Q: The target is a methyltransferase FkbM domain-containing protein from Cyanophyceae.

Its sequence is: MSIKSRLKNLIHELSLQTYKKVSPDSFPAGWDVASDIERICHHQQPRIIFDVGANIGQTGSYFHQKFPQADILCFEPIKETFAQLSQKFADNQRIRCFPIAFGEQPSEKTIILNSNSQQNSLTEALNRPIDENQGQSTDKTEAITIDSLDNFCQAQGIDRIDLLKMDTEGYELQVLAGATNFLEERKIAMILSEVGFRPSDFRHTFFTKIYDQLYQKGFRFNGLYDLSYWSPYPYEGLIYCNALFVNANLIKNRFY

The starting nanobody is: EVQLVESGGGVVQPGGSLRLSCAASGFTSSSANFYWYRQAAGIERELIASIGTADITFYVDSVKGRFTISRDNSENTMYLQMNSLRAEDTGLYYCTAKPLRVSEPPDGKSVYWGQGTLVTVSS

Predicted complex (target, then binder):
Amino acid sequence: MSIKSRLKNLIHELSLQTYKKVSPDSFPAGWDVASDIERICHHQQPRIIFDVGANIGQTGSYFHQKFPQADILCFEPIKETFAQLSQKFADNQRIRCFPIAFGEQPSEKTIILNSNSQQNSLTEALNRPIDENQGQSTDKTEAITIDSLDNFCQAQGIDRIDLLKMDTEGYELQVLAGATNFLEERKIAMILSEVGFRPSDFRHTFFTKIYDQLYQKGFRFNGLYDLSYWSPYPYEGLIYCNALFVNANLIKNRFY
Amino acid sequence: EVQLVESGGGVVQPGGSLRLSCAASGFTSSSANFYWYRQAAGIERELIASIGTADITFYVDSVKGRFTISRDNSENTMYLQMNSLRAEDTGLYYCTAKPLRVSEPPDGKSVYWGQGTLVTVSS
């Protein structure tokens, strides 16, 4: 890198740091997903956000801080986690919490809650072969409610989603399969999905599978956020991140 | 118009029981999350119990095992059964509701409060 190029990069970085101090809700493209979403929406904000796999509400809080006028629907099927989520947002005027998961079709499923980790139990129960589940009969079990996004939206009278966040620890393709009508009818403008880069990683849905599904539905890949690497060995590559997909025609129609 | 009307407060001796009611109108109670708050004199309101859709409940430690939140969706009414009452349970009790329907926000609010009902626990 030339001395001129290093100086230009330094001036750029100093200008961005100064700009951040006087306008902290504005970042360079690719640095902050909420700032990029607002820029994509023609300096407006999404009005309805689905947080699928909401956990204890950390993503819901982030989007509420960034988009205070958005209605945010949080979905968390595990009862103990849902109770914490609902308590967190009990007096919030914009956030509503639902004790359901999304999948291909409405159903109920019994999962095993491991005493050591609830997240591990959910991932294993949803993706594990049936014969492996029978070997843990002494663990606590819980029934969870699964709906489809299409069925939920029809029942609620919801006809648009500006931002769909998916973080279901490997269940993302099933969420998309339950949203066929909403995807085909162009009712979802943006999707932010947790994705993995190793096909054997059952905790994260492989990026190319999500990419191919959304490309066929008119979405285009827009950027990566919250990058996770194997820290001591960066040459081993990206493990997982959040990937943003945008339906450009729908964005243009809603915000331009 | 969304309305919440509490009733069932009164004076009771320590160890006694009361049942509070919160009658809701202007929304369907089966599609709402409900909360009970308590306010003792000179103290900010505190959340004490909640009941979500699918009847998922939460209680703060000070009332757990003594209070039971429930609802009757056919009557659009939420209840708080208070047992083993103590002097420190004295206060103004409010119900709140968060209707979960997105398609019809009647006044732009998503959290609604009742007027409160007074509970006094004294010898």

A: Every structure and binding effect discussed here is computed, not measured.

Q: What happens with Y35H, in the binder's CDR1?

A: Tyr35 hydrogen-bonds to the target's Ser86 and rests against its Ala90. The edit is predicted to diminish binding. The mutant has no reliable modelled pose, so its contacts are unknown, but histidine may be too short to reach where the tyrosine hydroxyl does.

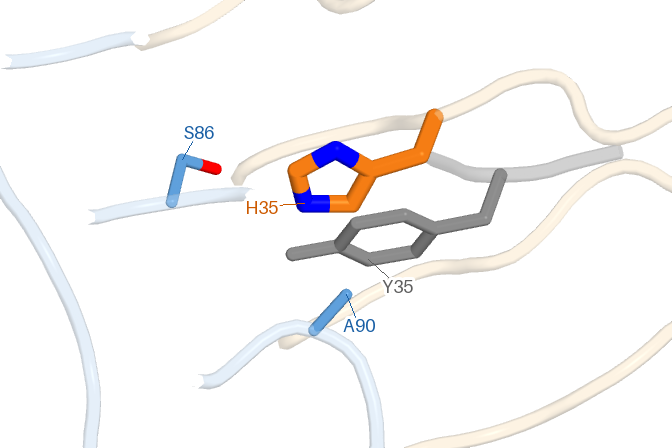
Y35H is shown with the old side chain in gray, the new one in orange, and target residues Ser86 and Ala90 in blue. These views use one predicted model apiece and draw its polar contacts as dashes; only those that persist from model to model count as bonds in the text.

Q: And L100F, in CDR3?

A: Leu100 lies against the target's Arg96 and Phe98. Phenylalanine is disfavored by the calculation, which cannot place the mutant with confidence. A rigid ring may fit this spot less well than a branched aliphatic side chain.

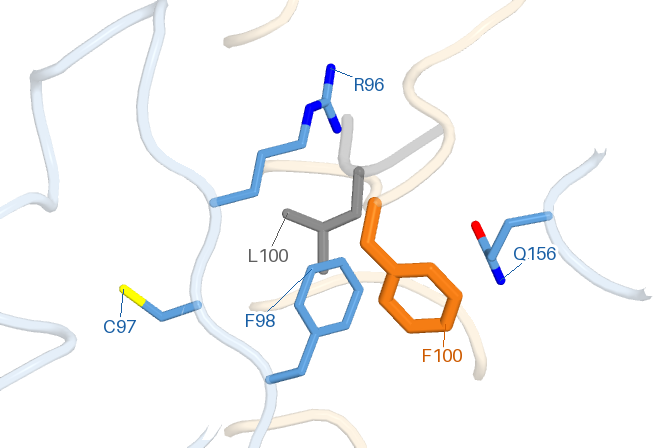
L100F is shown beside target residues Arg96, Cys97, Phe98 and Gln156.

Q: What about F58T in CDR2 together with L100W?

A: Phe58 touches the target's Gln87, while Leu100 meets its Arg96 and Phe98. The pair is predicted to be harmful, and no dependable complex emerges. Lost aromatic surface at 58 or excess bulk at 100 could be responsible; this mutant cannot separate them.

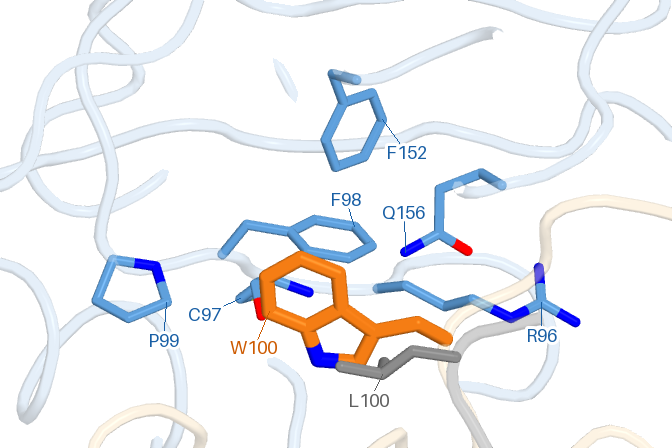
L100W is overlaid on the working design's pose, near target residues Arg96, Phe98 and Phe152.

Q: How does N33D, in CDR1, fare?

A: Asn33 only grazes the target's Ser86 and Cys97. With aspartate, the nanobody is less likely to bind, by the model. Its placement is uncertain, but since the two side chains have similar shapes, the added charge or the missing amide donor is a plausible cause.

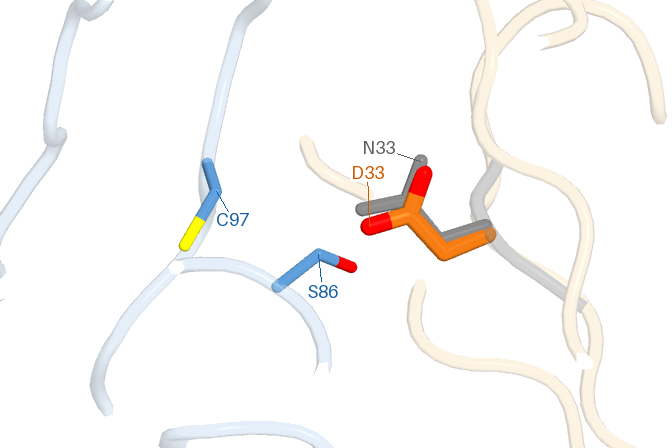
N33D is overlaid on the working design's pose, near target residues Ser86 and Cys97.

Q: What does L100H do?

A: It again replaces the leucine lying on the target's Arg96 and Phe98, and it is predicted to be damaging. No trustworthy contacts can be read. All three mutants with a ring at 100 fall behind, which suggests that leucine's shape matters.

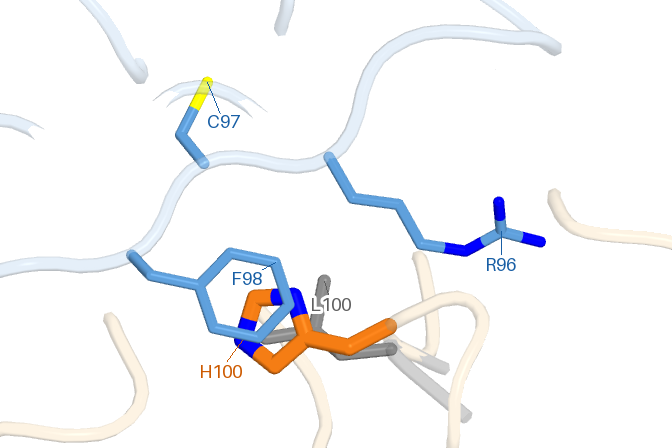
L100H is overlaid on the working design's pose, near target residues Arg96, Cys97 and Phe98.

Q: Suppose Y35R is combined with S103G, in CDR3?

A: Tyr35 engages the target's Ser86 and Ala90, whereas Ser103 just brushes its Gln156. The calculation disfavors this mutant and leaves its pose unresolved. Losing the tyrosine is a reasonable suspect, given Y35H, although glycine might also loosen CDR3.

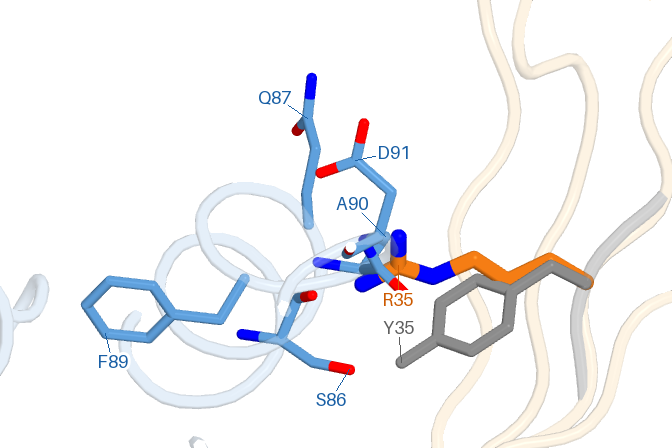
Y35R is overlaid on the working design's pose, near target residues Ser86, Gln87 and Ala90.

Q: What about A54W, in CDR2?

A: Ala54 scarcely reaches the target's Pro99. Tryptophan there is predicted to diminish binding. Without a convincing pose the reason is a guess, but the indole may be too large for the space.

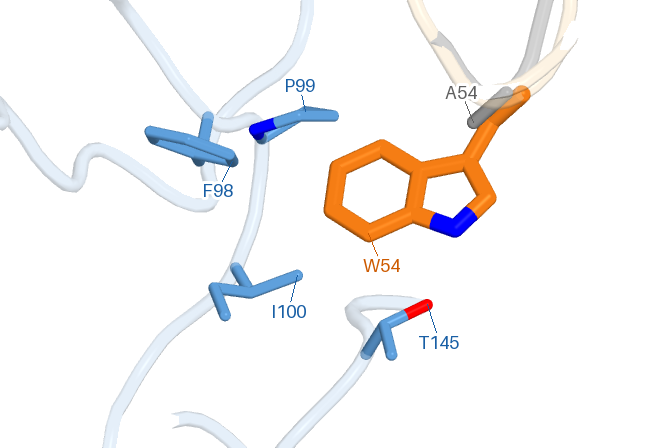
A54W is overlaid on the working design's pose, near target residues Phe98, Pro99, Ile100 and Thr145.

Q: And V102L, in CDR3?

A: Val102 sits against the target's Leu73 and Ile158. The edit is predicted to boost binding, so it enters the working design. Leucine keeps both contacts and also reaches the target's Asp71 and Arg96. Its extra carbon probably lets it cover more of this partly hydrophobic patch.

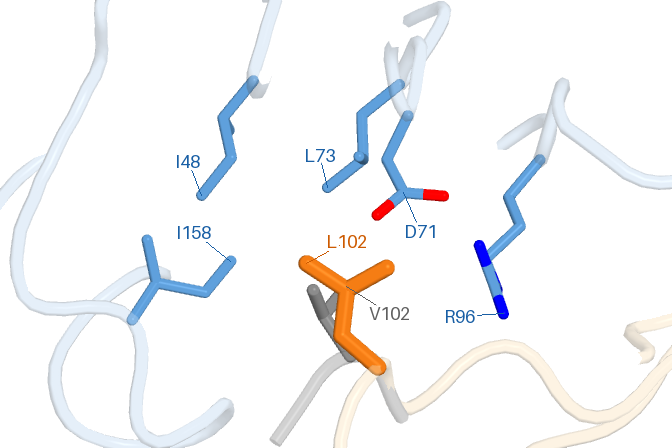
V102L is shown among target residues Ile48, Asp71, Leu73, Arg96 and Ile158.

Q: What comes of A54L?

A: This replaces the alanine at the edge of the target's Pro99. It is favored by the calculation and joins V102L in the working design. Leu54 now rests on that proline, although the binder's Arg101 loses a hydrogen bond to the backbone of target Ala155. Leucine seems long enough to close the gap without tryptophan's bulk.

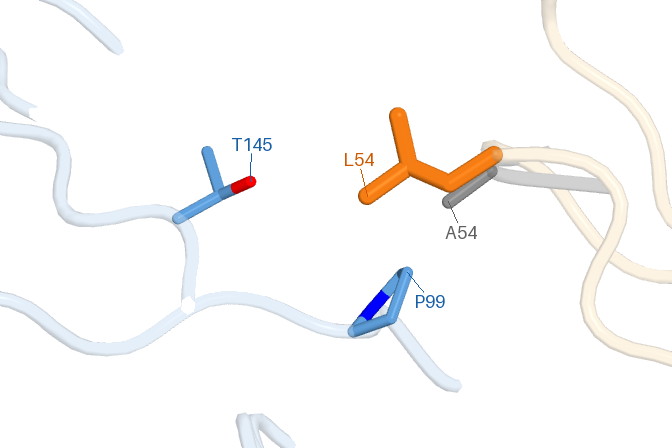
A54L is shown beside target residues Pro99 and Thr145.

Q: How about S103L?

A: Ser103 has no lasting contact with the target in the working design. The edit is predicted to be severely damaging and is not kept. Leu103 finds no steady partner either, and the binder's Arg101 regains its bond to target Ala155. These contacts do not explain the drop.

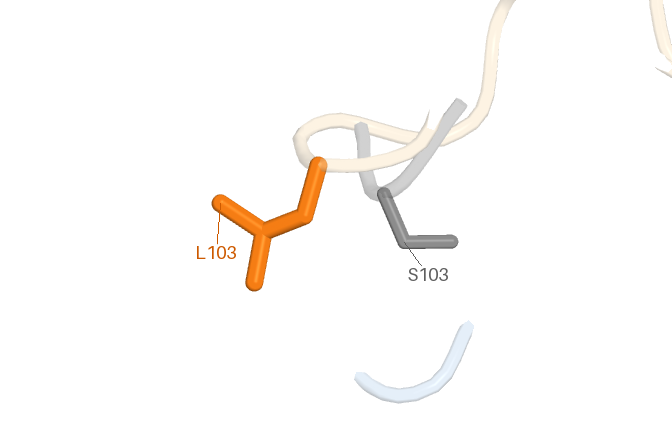
S103L is shown with no target residue close enough to be drawn.

Q: What does N33D do in the present working design?

A: Here Asn33 hydrogen-bonds to the backbone of the target's Cys97. The mutant is far less likely to bind, by the model, and cannot be placed reliably. If the amide donates to a backbone carbonyl, aspartate would remove that bond and bring a negative charge up to the oxygen.

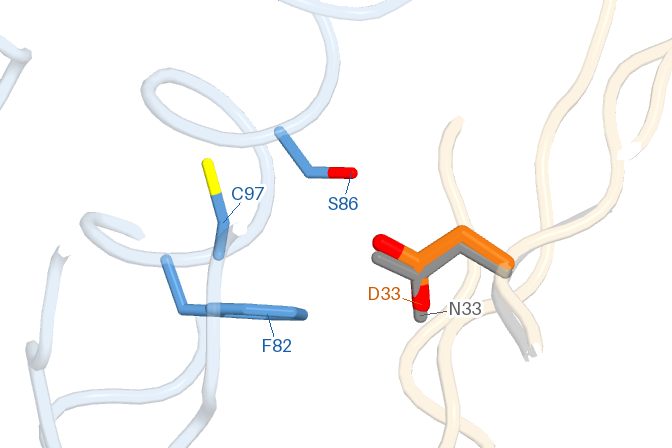
N33D is overlaid on the working design's pose, near target residues Phe82, Ser86 and Cys97.

Q: And S110W, in CDR3?

A: Ser110 hydrogen-bonds to the backbone of the target's Asn92 and Gln93, bonds to that glutamine through its own backbone, and touches target Arg96. Tryptophan is predicted to diminish binding sharply. No clear pose results; the indole probably cannot fit where a small hydroxyl tucks against the target's main chain.

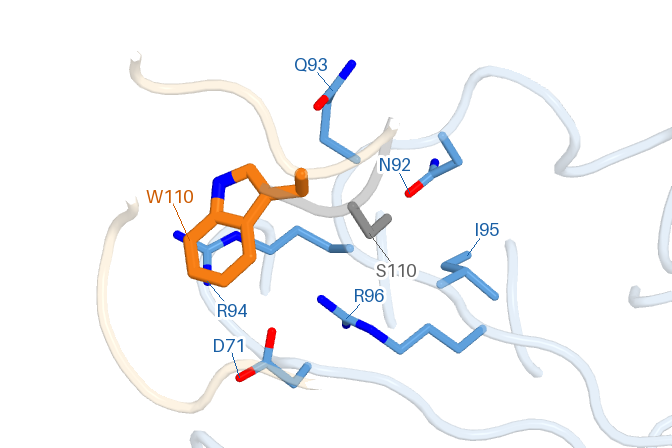
S110W is shown near target residues Asn92, Gln93, Arg94 and Arg96.

Q: What is the effect of F58Y?

A: Phe58 lies on Ala83 and Gln87 of a target helix. Tyrosine is predicted to be tolerated, with essentially no change, so the working design retains phenylalanine. Tyr58 preserves both contacts and adds a hydrogen bond to that glutamine, which may merely repay the cost of displacing water.

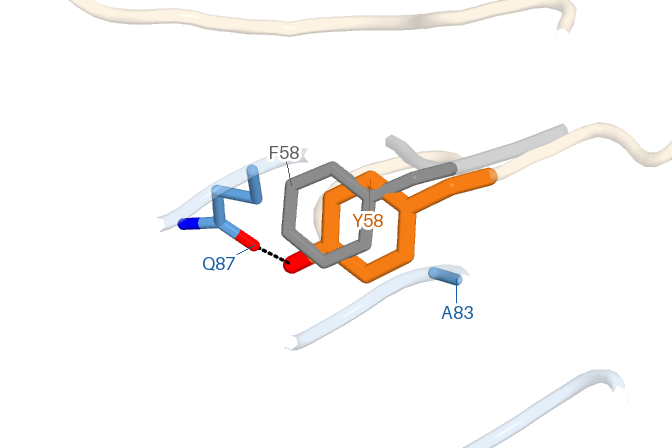
F58Y is shown beside target residues Ala83 and Gln87.

Q: How does V111K, in CDR3, turn out?

A: Val111 nestles against the target's Asp91 and Gln93, and its backbone hydrogen-bonds to the latter. Lysine is strongly disfavored by the calculation, with no credible pose. Despite the nearby aspartate, compact packing appears to be worth more here than an opposite charge.

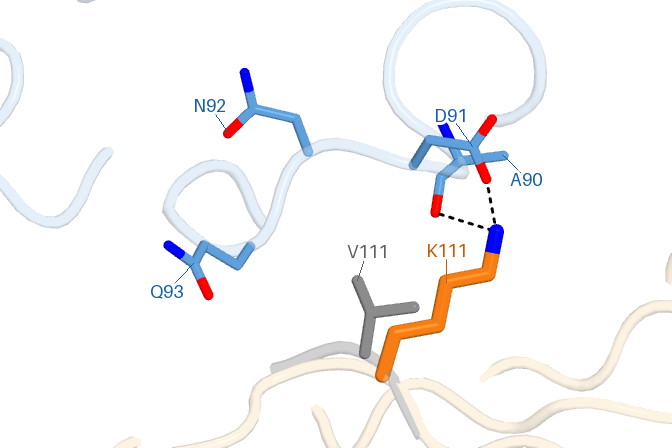
V111K is shown near target residues Ala90, Asp91, Asn92 and Gln93.

Q: What about T57A in CDR2 along with L102P?

A: Thr57 skims the target's Ala83, and Leu102 contacts its Asp71, Leu73, Arg96 and Ile158. Together the edits are predicted to be very harmful, and the binding geometry is uncertain. Proline could sacrifice packing and bend CDR3, but a contribution from T57A cannot be excluded.

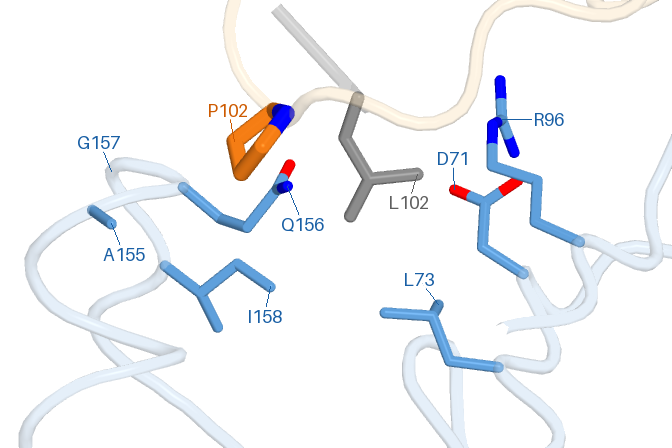
L102P is overlaid on the working design's pose, near target residues Asp71, Leu73, Arg96 and Ile158.

Q: And K109H, in CDR3?

A: Lys109 makes only glancing contact with the target's Gln93 and Arg96. The edit is predicted to be harmless but brings no clear gain, so lysine stays. His109 settles against that glutamine, a contact that apparently adds little.

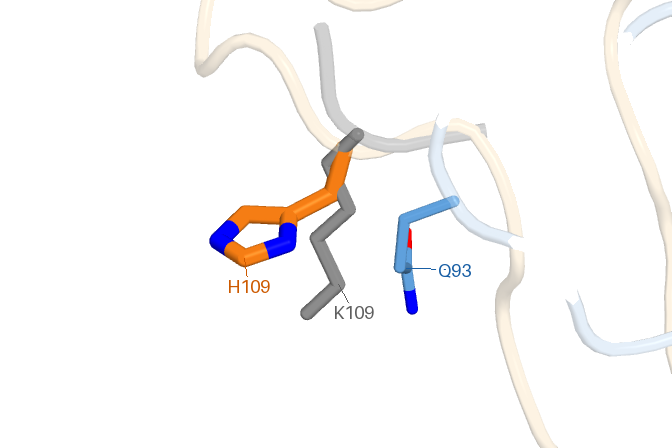
K109H is shown beside target residue Gln93.

Q: What happens when S29F, in CDR1, accompanies S103L?

A: Neither serine touches the target consistently. The pair is predicted to be advantageous, and both edits enter the working design. Phe29 has no stable target contact, and Leu103 only brushes the target's Gln156 and Gly157. The binder's Arg101 recovers its bond to target Ala155, while its Leu102 gains a backbone hydrogen bond to target Gln156 and leaves target Leu73 and Arg96.

S103L alone is strongly disfavored, so Phe29 makes the difference when Leu103 is present. A shift in the loops is conceivable, but the contacts do not show how Phe29 acts, and S29F is untested alone.

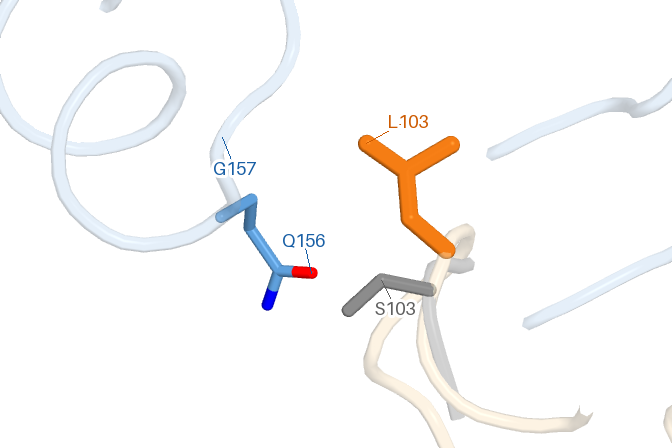
S103L is shown near target residues Gln156 and Gly157.

Q: Which design comes out best overall?

A: The one carrying S29F, A54L, V102L and S103L. It is far more likely to bind than the starting nanobody, by the model, and its interface is predicted with confidence.

Its sequence is: EVQLVESGGGVVQPGGSLRLSCAASGFTFSSANFYWYRQAAGIERELIASIGTLDITFYVDSVKGRFTISRDNSENTMYLQMNSLRAEDTGLYYCTAKPLRLLEPPDGKSVYWGQGTLVTVSS

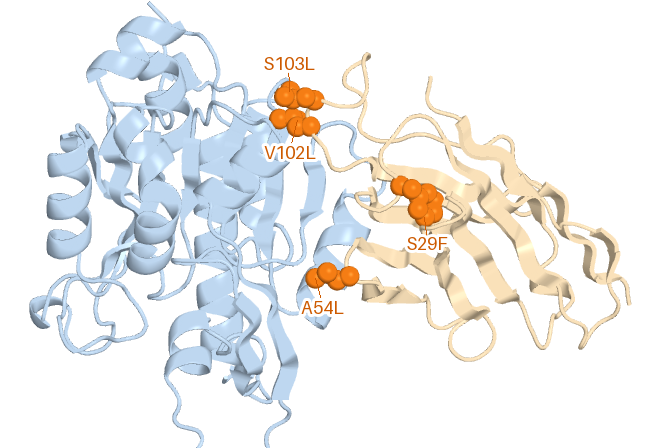
The whole complex is shown with the target in pale blue, the binder in pale orange, and the side chains changed by S29F, A54L, V102L and S103L as orange spheres.

Q: What does this target want from a binder?

A: The predictions favor a binder that hydrogen-bonds to the target's backbone. The binder's Asn33 does so at target Cys97, and its Ser110 at target Asn92 and Gln93, suggesting a need for a neutral amide and a small hydroxyl. The binder's Lys98 reaches the backbone of target Phe89, Asn92 and Ile95, and its Arg101 that of target Ala155, though no edit tests either.

For packing, the calculation prefers medium-sized aliphatic side chains: leucine at 54 on target Pro99, at 100 on target Arg96 and Phe98, and at 102 by target Ile158, with valine at 111 against target Asp91 and Gln93. Aromatics suit the target helix bearing Ser86 and Gln87, with tyrosine at binder position 35 and either phenylalanine or tyrosine at 58.

The predictions argue against rings at binder position 100, tryptophan at 54 or 110, aspartate at 33, lysine at 111, histidine at 35 and, less certainly, arginine at 35 or proline at 102. They favor the binder's Leu103 only in the company of its Phe29.